# Designing a nanobody against pathogenesis-related protein 1

A surface rich in serine, glycine and asparagine poses a chemical problem: it has little nonpolar area to bury, and its polar groups are already well served by water. The site studied here, on pathogenesis-related protein 1 from Brassicales, was such a surface, formed mainly by loops beside short stretches of helix and strand. The binder was a 116-residue nanobody, numbered sequentially along its chain. All structures and effects described here were computed, not measured.

Target sequence: MFHKVAIETLVLLLLINYLTQIDVSSAQYSQYPQSHEYPDSYLRPHNAARAAVKVKPLRWDFGIATVAQDYANHLASGPCSLEHSSGPYGENLAFGSGDMSAAQAVAMWVHEKSYYDFYSNSCHGPACGHYTQVVWRGSARLGCGKAKCNNGASIVVCNYDPAGNYIGARPY

Starting nanobody: QVQLQESGGGLVQPGGSLRLSCAASGDVDSISMMGWYRQSPGKQRELVATIKSSGKTFHVYSVKGRFTISRENAKNAWYLQMNSLKPEDTGVYYCHARLRNNLRSWGQGTQVTVSS

Predicted complex (target, then binder):
Amino acid sequence: MFHKVAIETLVLLLLINYLTQIDVSSAQYSQYPQSHEYPDSYLRPHNAARAAVKVKPLRWDFGIATVAQDYANHLASGPCSLEHSSGPYGENLAFGSGDMSAAQAVAMWVHEKSYYDFYSNSCHGPACGHYTQVVWRGSARLGCGKAKCNNGASIVVCNYDPAGNYIGARPY
Amino acid sequence: QVQLQESGGGLVQPGGSLRLSCAASGDVDSISMMGWYRQSPGKQRELVATIKSSGKTFHVYSVKGRFTISRENAKNAWYLQMNSLKPEDTGVYYCHARLRNNLRSWGQGTQVTVSS
């Protein structure tokens, strides 16, 4: 009898806490900027591009994502520019007016495929280094973050471990 | 393209000092950041310090206060001054360039051995 009552009371208290946290979380979520994206919003377009060239998919790493998010916040609080971090990871940056989505940022990087010549391992356009990092065979882990700058622009940071884009090596 | 060559490694006793040099050639103006990495026996290559073209530096906690990365503005050379060396600092040290076009380059490495 006492164990039954204690369990029901605990379950009710957990339900009350859950419901109140859900309600508070929903209200807090609606008040926060939509600067956070779910891991799949970054992973799916990365892994689609990697699958197209028969490269193993990336896996999300929350530690790397924390680093990327902290750096995105740093850029957004300052010049809101495409300055690479000092960290050890491979790194892609994206800047867009307004609320740029994770998928839009990755699409901008993958678009550089149109300039990349696989046979010569060379770039025939302004840059290919964002695309080659996306599909870099040796990279295994991904973490990304997004922040909104004071001018309303969005900045996206993705970090890759191991880093890619080594001169003389092929992405795939 | 950018080519990097390290020098200044060697055998040193604990508490001693070494100065590593990294000479860069080729399209040096494309370098946005230079770094030093090290690979200890049986471990993966790890970051030690970086210096951006702006002059901003970063040092990992384990070397902060003992190692200093710097650039000689009149030359295409970067340095790692290593003081108060410990046996755990033993490894192959590589300079590493990040270029403005998001490409990366390694040097060939220089051995540092700290032992009595």

In the starting model, nanobody residues in CDR1 and CDR2 met the target loop around E83 to S86, while CDR3 reached H84, Y89, E91, N92, G129 and the loop from A163 to I167. Each trial placed one mutation in the parent sequence, meaning the best design so far. Mutated positions always belong to the nanobody, and their contact partners to the target.

## 1. R104H

R104 in CDR3 hydrogen-bonded to the Y89 backbone, lay against A163 and Y166, and paired its own backbone with that of N165 and I167. With histidine here, predicted affinity decreased sharply. The complex could not be modelled reliably, but a short ring probably cannot span the distance that arginine covered.

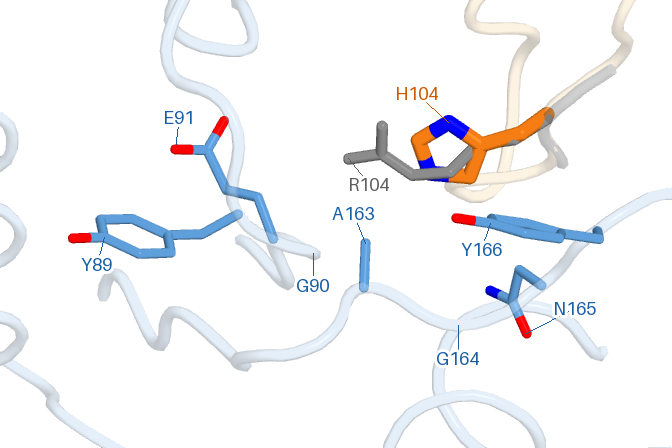
R104H near target Y89 and A163 to Y166, with the old side chain gray, the new one orange and target residues blue. Dashes in these pictures mark polar contacts in a single prediction; the text counts only contacts that most of the models share.

## 2. L103V

The neighbouring L103 rested against N165 and I167. Valine was predicted to bind much worse, and no dependable binding geometry emerged. Its shorter side chain branches right beside the backbone, which may fit this spot poorly.

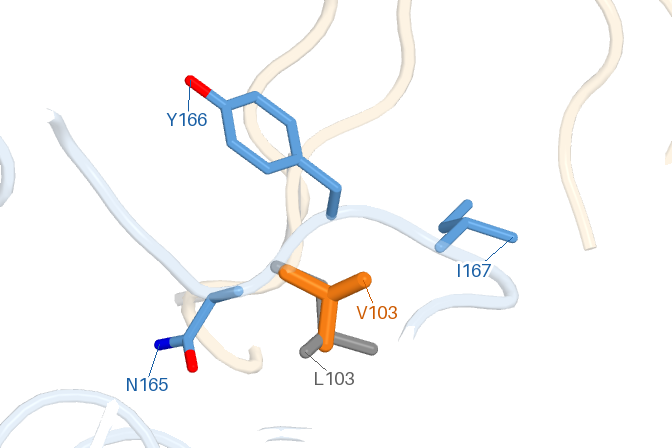
L103V beside target N165, Y166 and I167.

## 3. R104Q

This mutation put a neutral amide in place of the arginine bridging Y89, A163 and Y166. It was predicted to weaken binding and left the nanobody's placement uncertain. Glutamine can donate hydrogen bonds, but plausibly lacked the necessary length or charge.

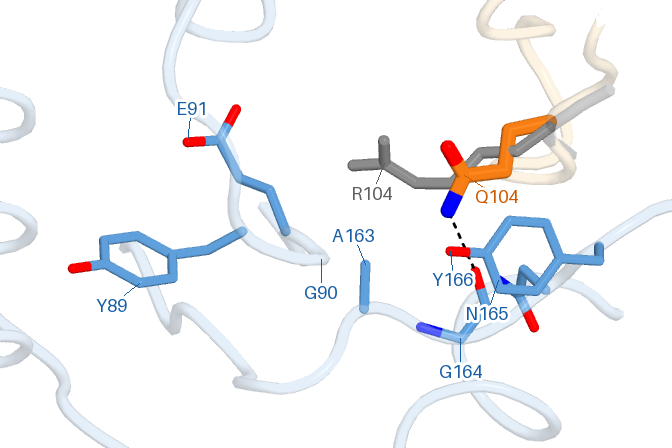
R104Q among target Y89 to E91 and A163 to Y166.

## 4. M33A

M33 in CDR1 touched S86. Trimming it to alanine caused a large decrease in predicted affinity. The model gave no trustworthy arrangement to inspect, though a lone methyl group would likely fall short of the target loop.

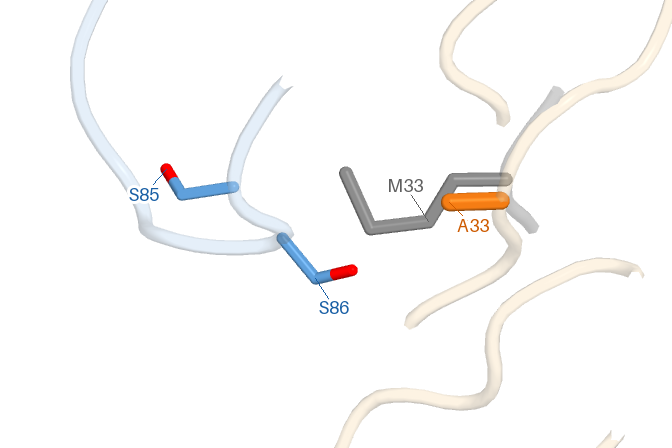
M33A next to target S85 and S86.

## 5. L103D

Aspartate brought a negative charge to the position where leucine met N165 and I167. Predicted affinity was essentially unchanged, and the parent sequence was retained. However, the nanobody adopted a different pose, in which D103 had no consistent partner. The result therefore did not show that the original site accepts a charge.

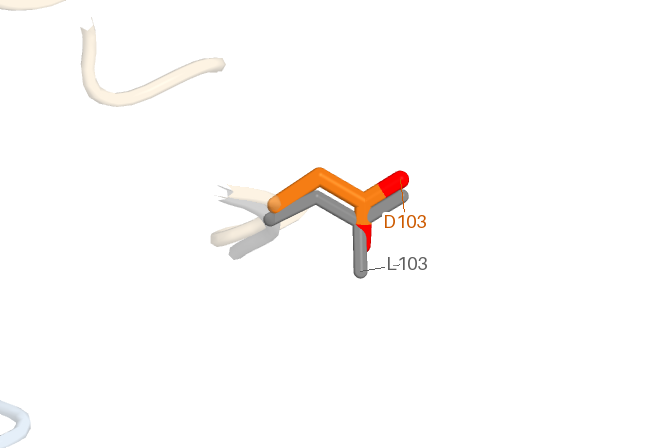
L103D, with the old binder overlaid on the new pose and no target residue near enough to draw.

## 6. R98G

R98 in CDR3 both leaned on H84 and hydrogen-bonded to it. Glycine was predicted to weaken binding severely, with no well-defined complex. Removing the side chain eliminates its contacts and also loosens the backbone, and either could have contributed.

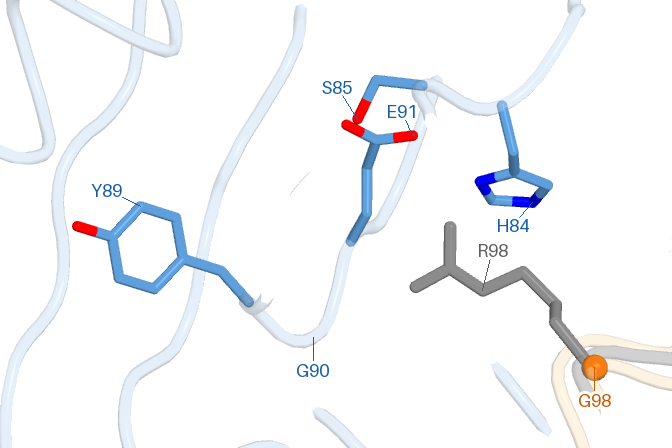
R98G near target H84, S85 and Y89 to E91.

## 7. L103I

Leucine, in contact with N165 and I167, was exchanged for its isomer. The design was predicted to bind far worse and could not be positioned with confidence. Isoleucine matches leucine in size but shares valine's β-branch, suggesting that shape mattered more than hydrophobicity alone.

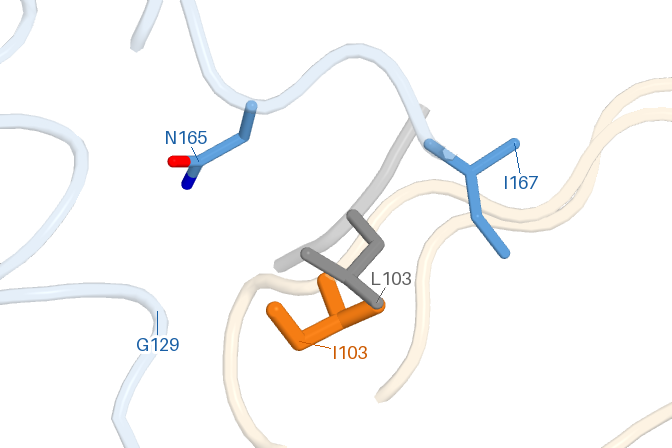
L103I with target G129, N165 and I167.

## 8. L103F

An aromatic ring next replaced the leucine that lay against N165 and I167. Predicted affinity increased, and L103F entered the parent sequence. F103 kept the N165 contact and met G129 in place of I167. Glycine leaves its backbone exposed, so a flat ring could plausibly settle closely there, without the crowding of a β-branch.

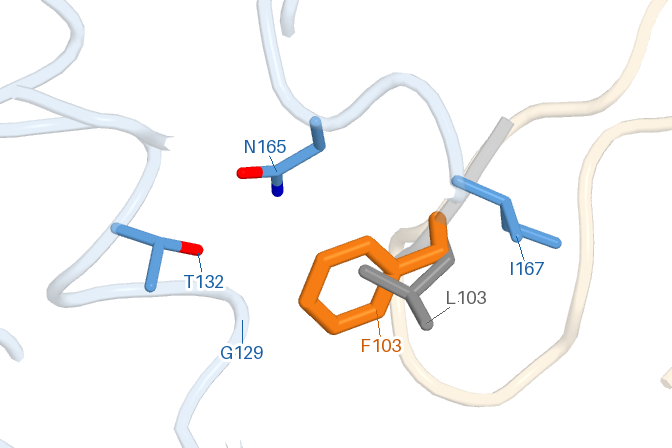
L103F with target G129, T132, N165 and I167.

## 9. R104H

Histidine was tried again, now beside F103, in place of the arginine that still contacted Y89 and the A163 to I167 loop. The mutation was once more predicted to weaken binding greatly, and the geometry was unreliable. The neighbouring ring apparently could not compensate for the loss of arginine.

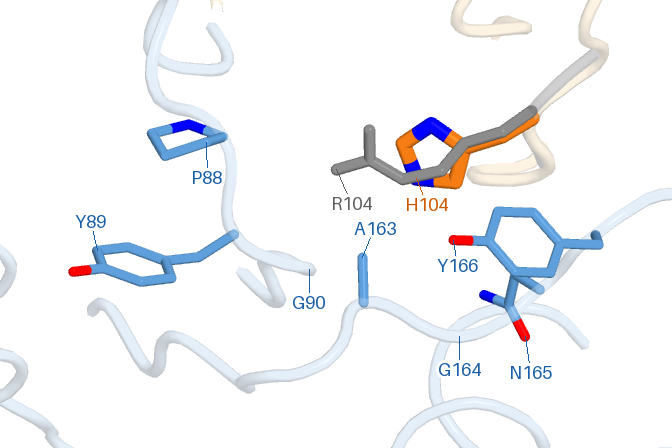
R104H near target P88 to G90 and A163 to Y166.

## 10. F103Y

Tyrosine added a hydroxyl to the ring that covered G129 and N165. This variant was predicted to bind worse. Y103 still touched G129 but exchanged N165 for I167. Its hydroxyl found no hydrogen bond to the target, and may have shifted the ring or paid a cost for shedding water.

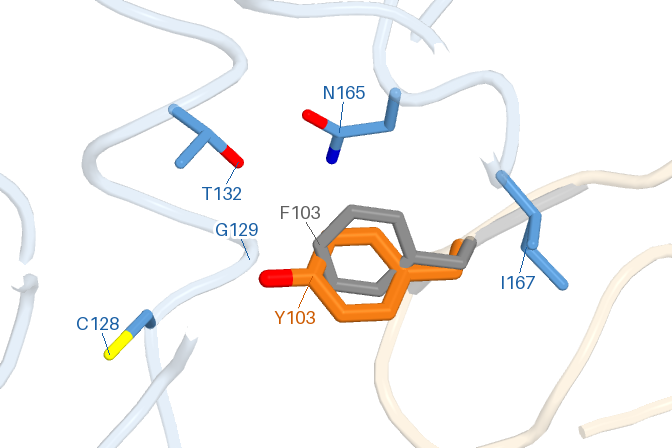
F103Y with target C128, G129, T132, N165 and I167.

## 11. M33Q

The methionine touching S86 became glutamine, which is similar in length but polar. This was predicted to strengthen binding, so M33Q joined L103F in the parent sequence. Q33 hydrogen-bonded to the S85 backbone, as R98 now did too, while N102 lost a bond to H84 that it had made in the previous parent. An amide at methionine's reach probably suited the loop's exposed backbone.

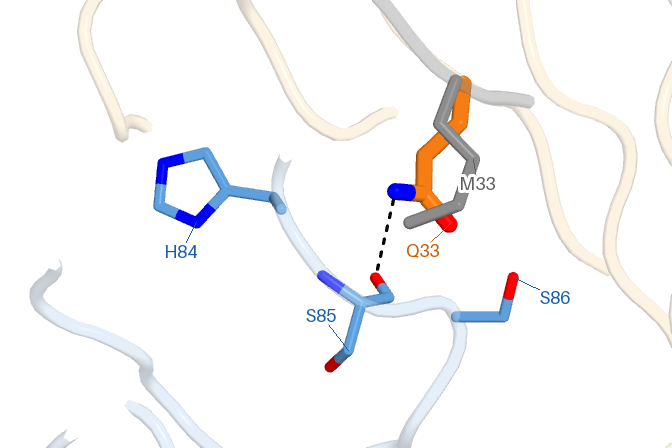
M33Q beside target H84, S85 and S86.

## 12. R98H

By this stage R98 lay against H84, bonded to the backbones of S85 and Y89, and formed a salt bridge with E91. Histidine decreased predicted affinity. H98 kept only the H84 contact, although N102 regained its bond to H84. Being shorter and mostly neutral, histidine probably could not sustain arginine's polar network.

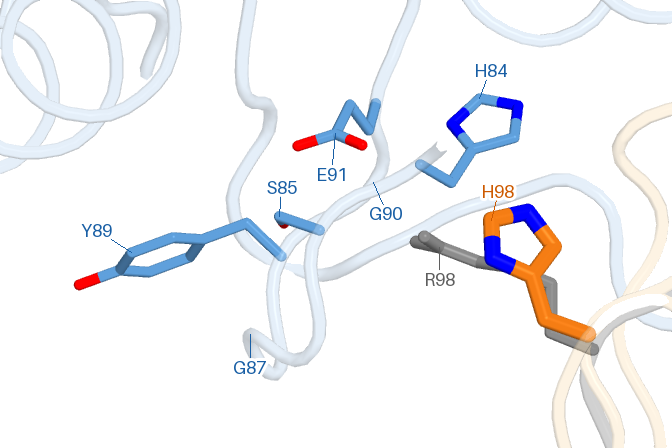
R98H among target H84, S85, G87 and Y89 to E91.

## 13. F58I

F58 in CDR2 sat against S86. Substituting isoleucine was predicted to weaken binding. I58 only grazed S86, and new contacts elsewhere (Q1 with I167, K52 with E83, N102 with H84) did not make up the difference. The broad ring likely covered this small residue more effectively.

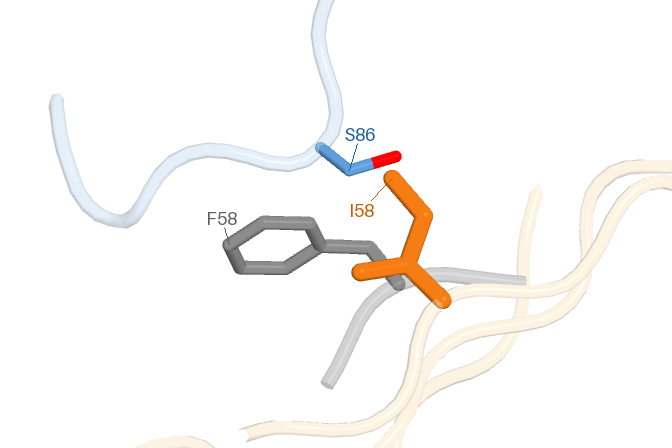
F58I next to target S86.

## 14. Q33T

Threonine offered a shorter polar group in place of the glutamine bonded to the S85 backbone. Predicted affinity fell steeply. T33 made no persistent target contact, though the bond from N102 to H84 returned. Together with alanine, this suggested that position 33 needed length before polarity could help.

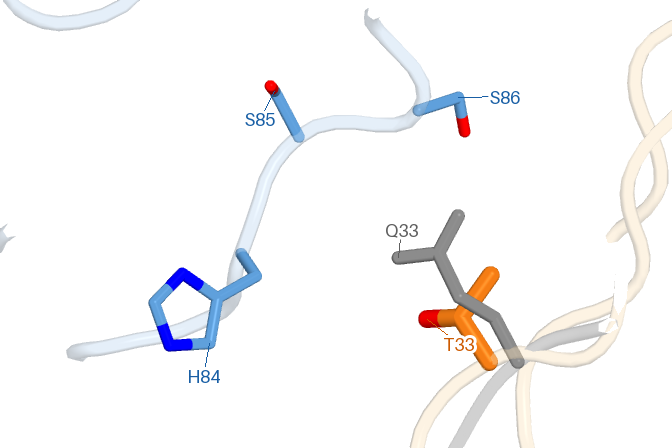
Q33T near target H84, S85 and S86.

## 15. N102I

N102 in CDR3 hydrogen-bonded to N92 and to the backbones of E91 and G129, touched G129, and bonded to N165 through its own backbone. With isoleucine, the nanobody was predicted to bind much worse. I102 preserved the G129 contact and the backbone bond, but the side-chain hydrogen bonds vanished, as did the bond from Q33 to S85. Gains elsewhere (R98 with G87, N101 with H84, F103 with I167) did not compensate. A hydrocarbon here probably left polar target groups unpaired.

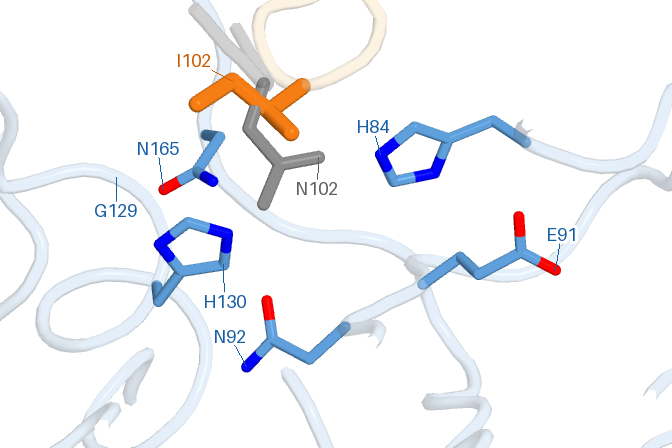
N102I among target H84, E91, N92, G129, H130 and N165.

## 16. L99F

L99 in CDR3 made contact with I167. Phenylalanine was predicted to bind better, and L99F was kept. F99 stayed against I167, F103 now touched it too, and R98 gained a bond to the G87 backbone. The larger ring may have helped enclose one of the site's few aliphatic side chains.

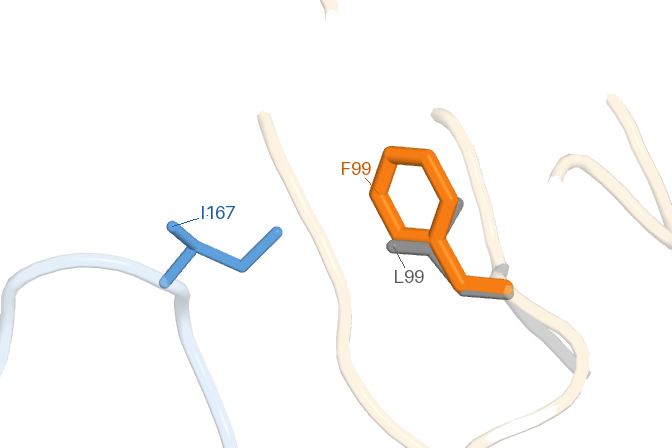
L99F beside target I167.

## The resulting design

The best design overall combined M33Q, L99F and L103F. It was predicted to bind far better than the starting nanobody, and its interface was modelled with confidence.

Final nanobody: QVQLQESGGGLVQPGGSLRLSCAASGDVDSISQMGWYRQSPGKQRELVATIKSSGKTFHVYSVKGRFTISRENAKNAWYLQMNSLKPEDTGVYYCHARFRNNFRSWGQGTQVTVSS

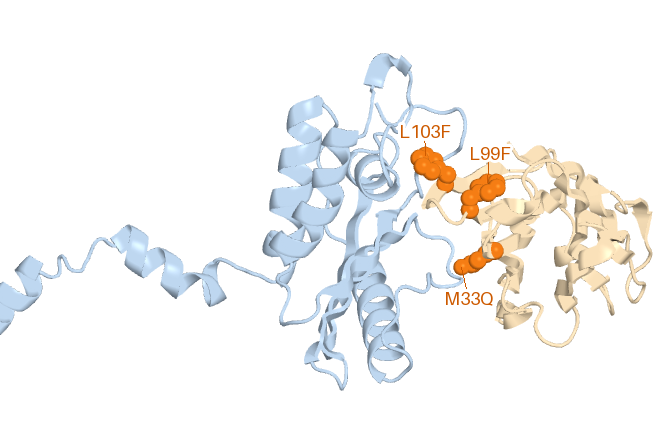
The whole final complex, with the target pale blue, the nanobody pale orange and side chains that differ from the start as orange spheres.

## What this target wants from a binder

The predictions favored polar side chains able to reach the target's exposed backbone: glutamine at nanobody position 33 for S85, arginine at 98 for S85, G87 and the charge of E91, asparagine at 102 for E91, N92 and G129, and arginine at 104 for Y89. They also favored phenylalanine at 58 over S86, at 99 against I167, and at 103 across G129, N165 and I167.

Other nanobody residues supported the modelled interface but were never varied. T50 bonded to S86, K52 formed a salt bridge with E83, and the framework residues Y37, L47 and W106 covered G87, P88 and Y166 between them.

The predictions argued against short side chains at 33, replacing either interface arginine, isoleucine at 58 or 102, and β-branching or a ring hydroxyl at 103. Overall, they favored a binder that paired the loops' polar groups precisely and laid flat, nonpolar rings over the surface nearby.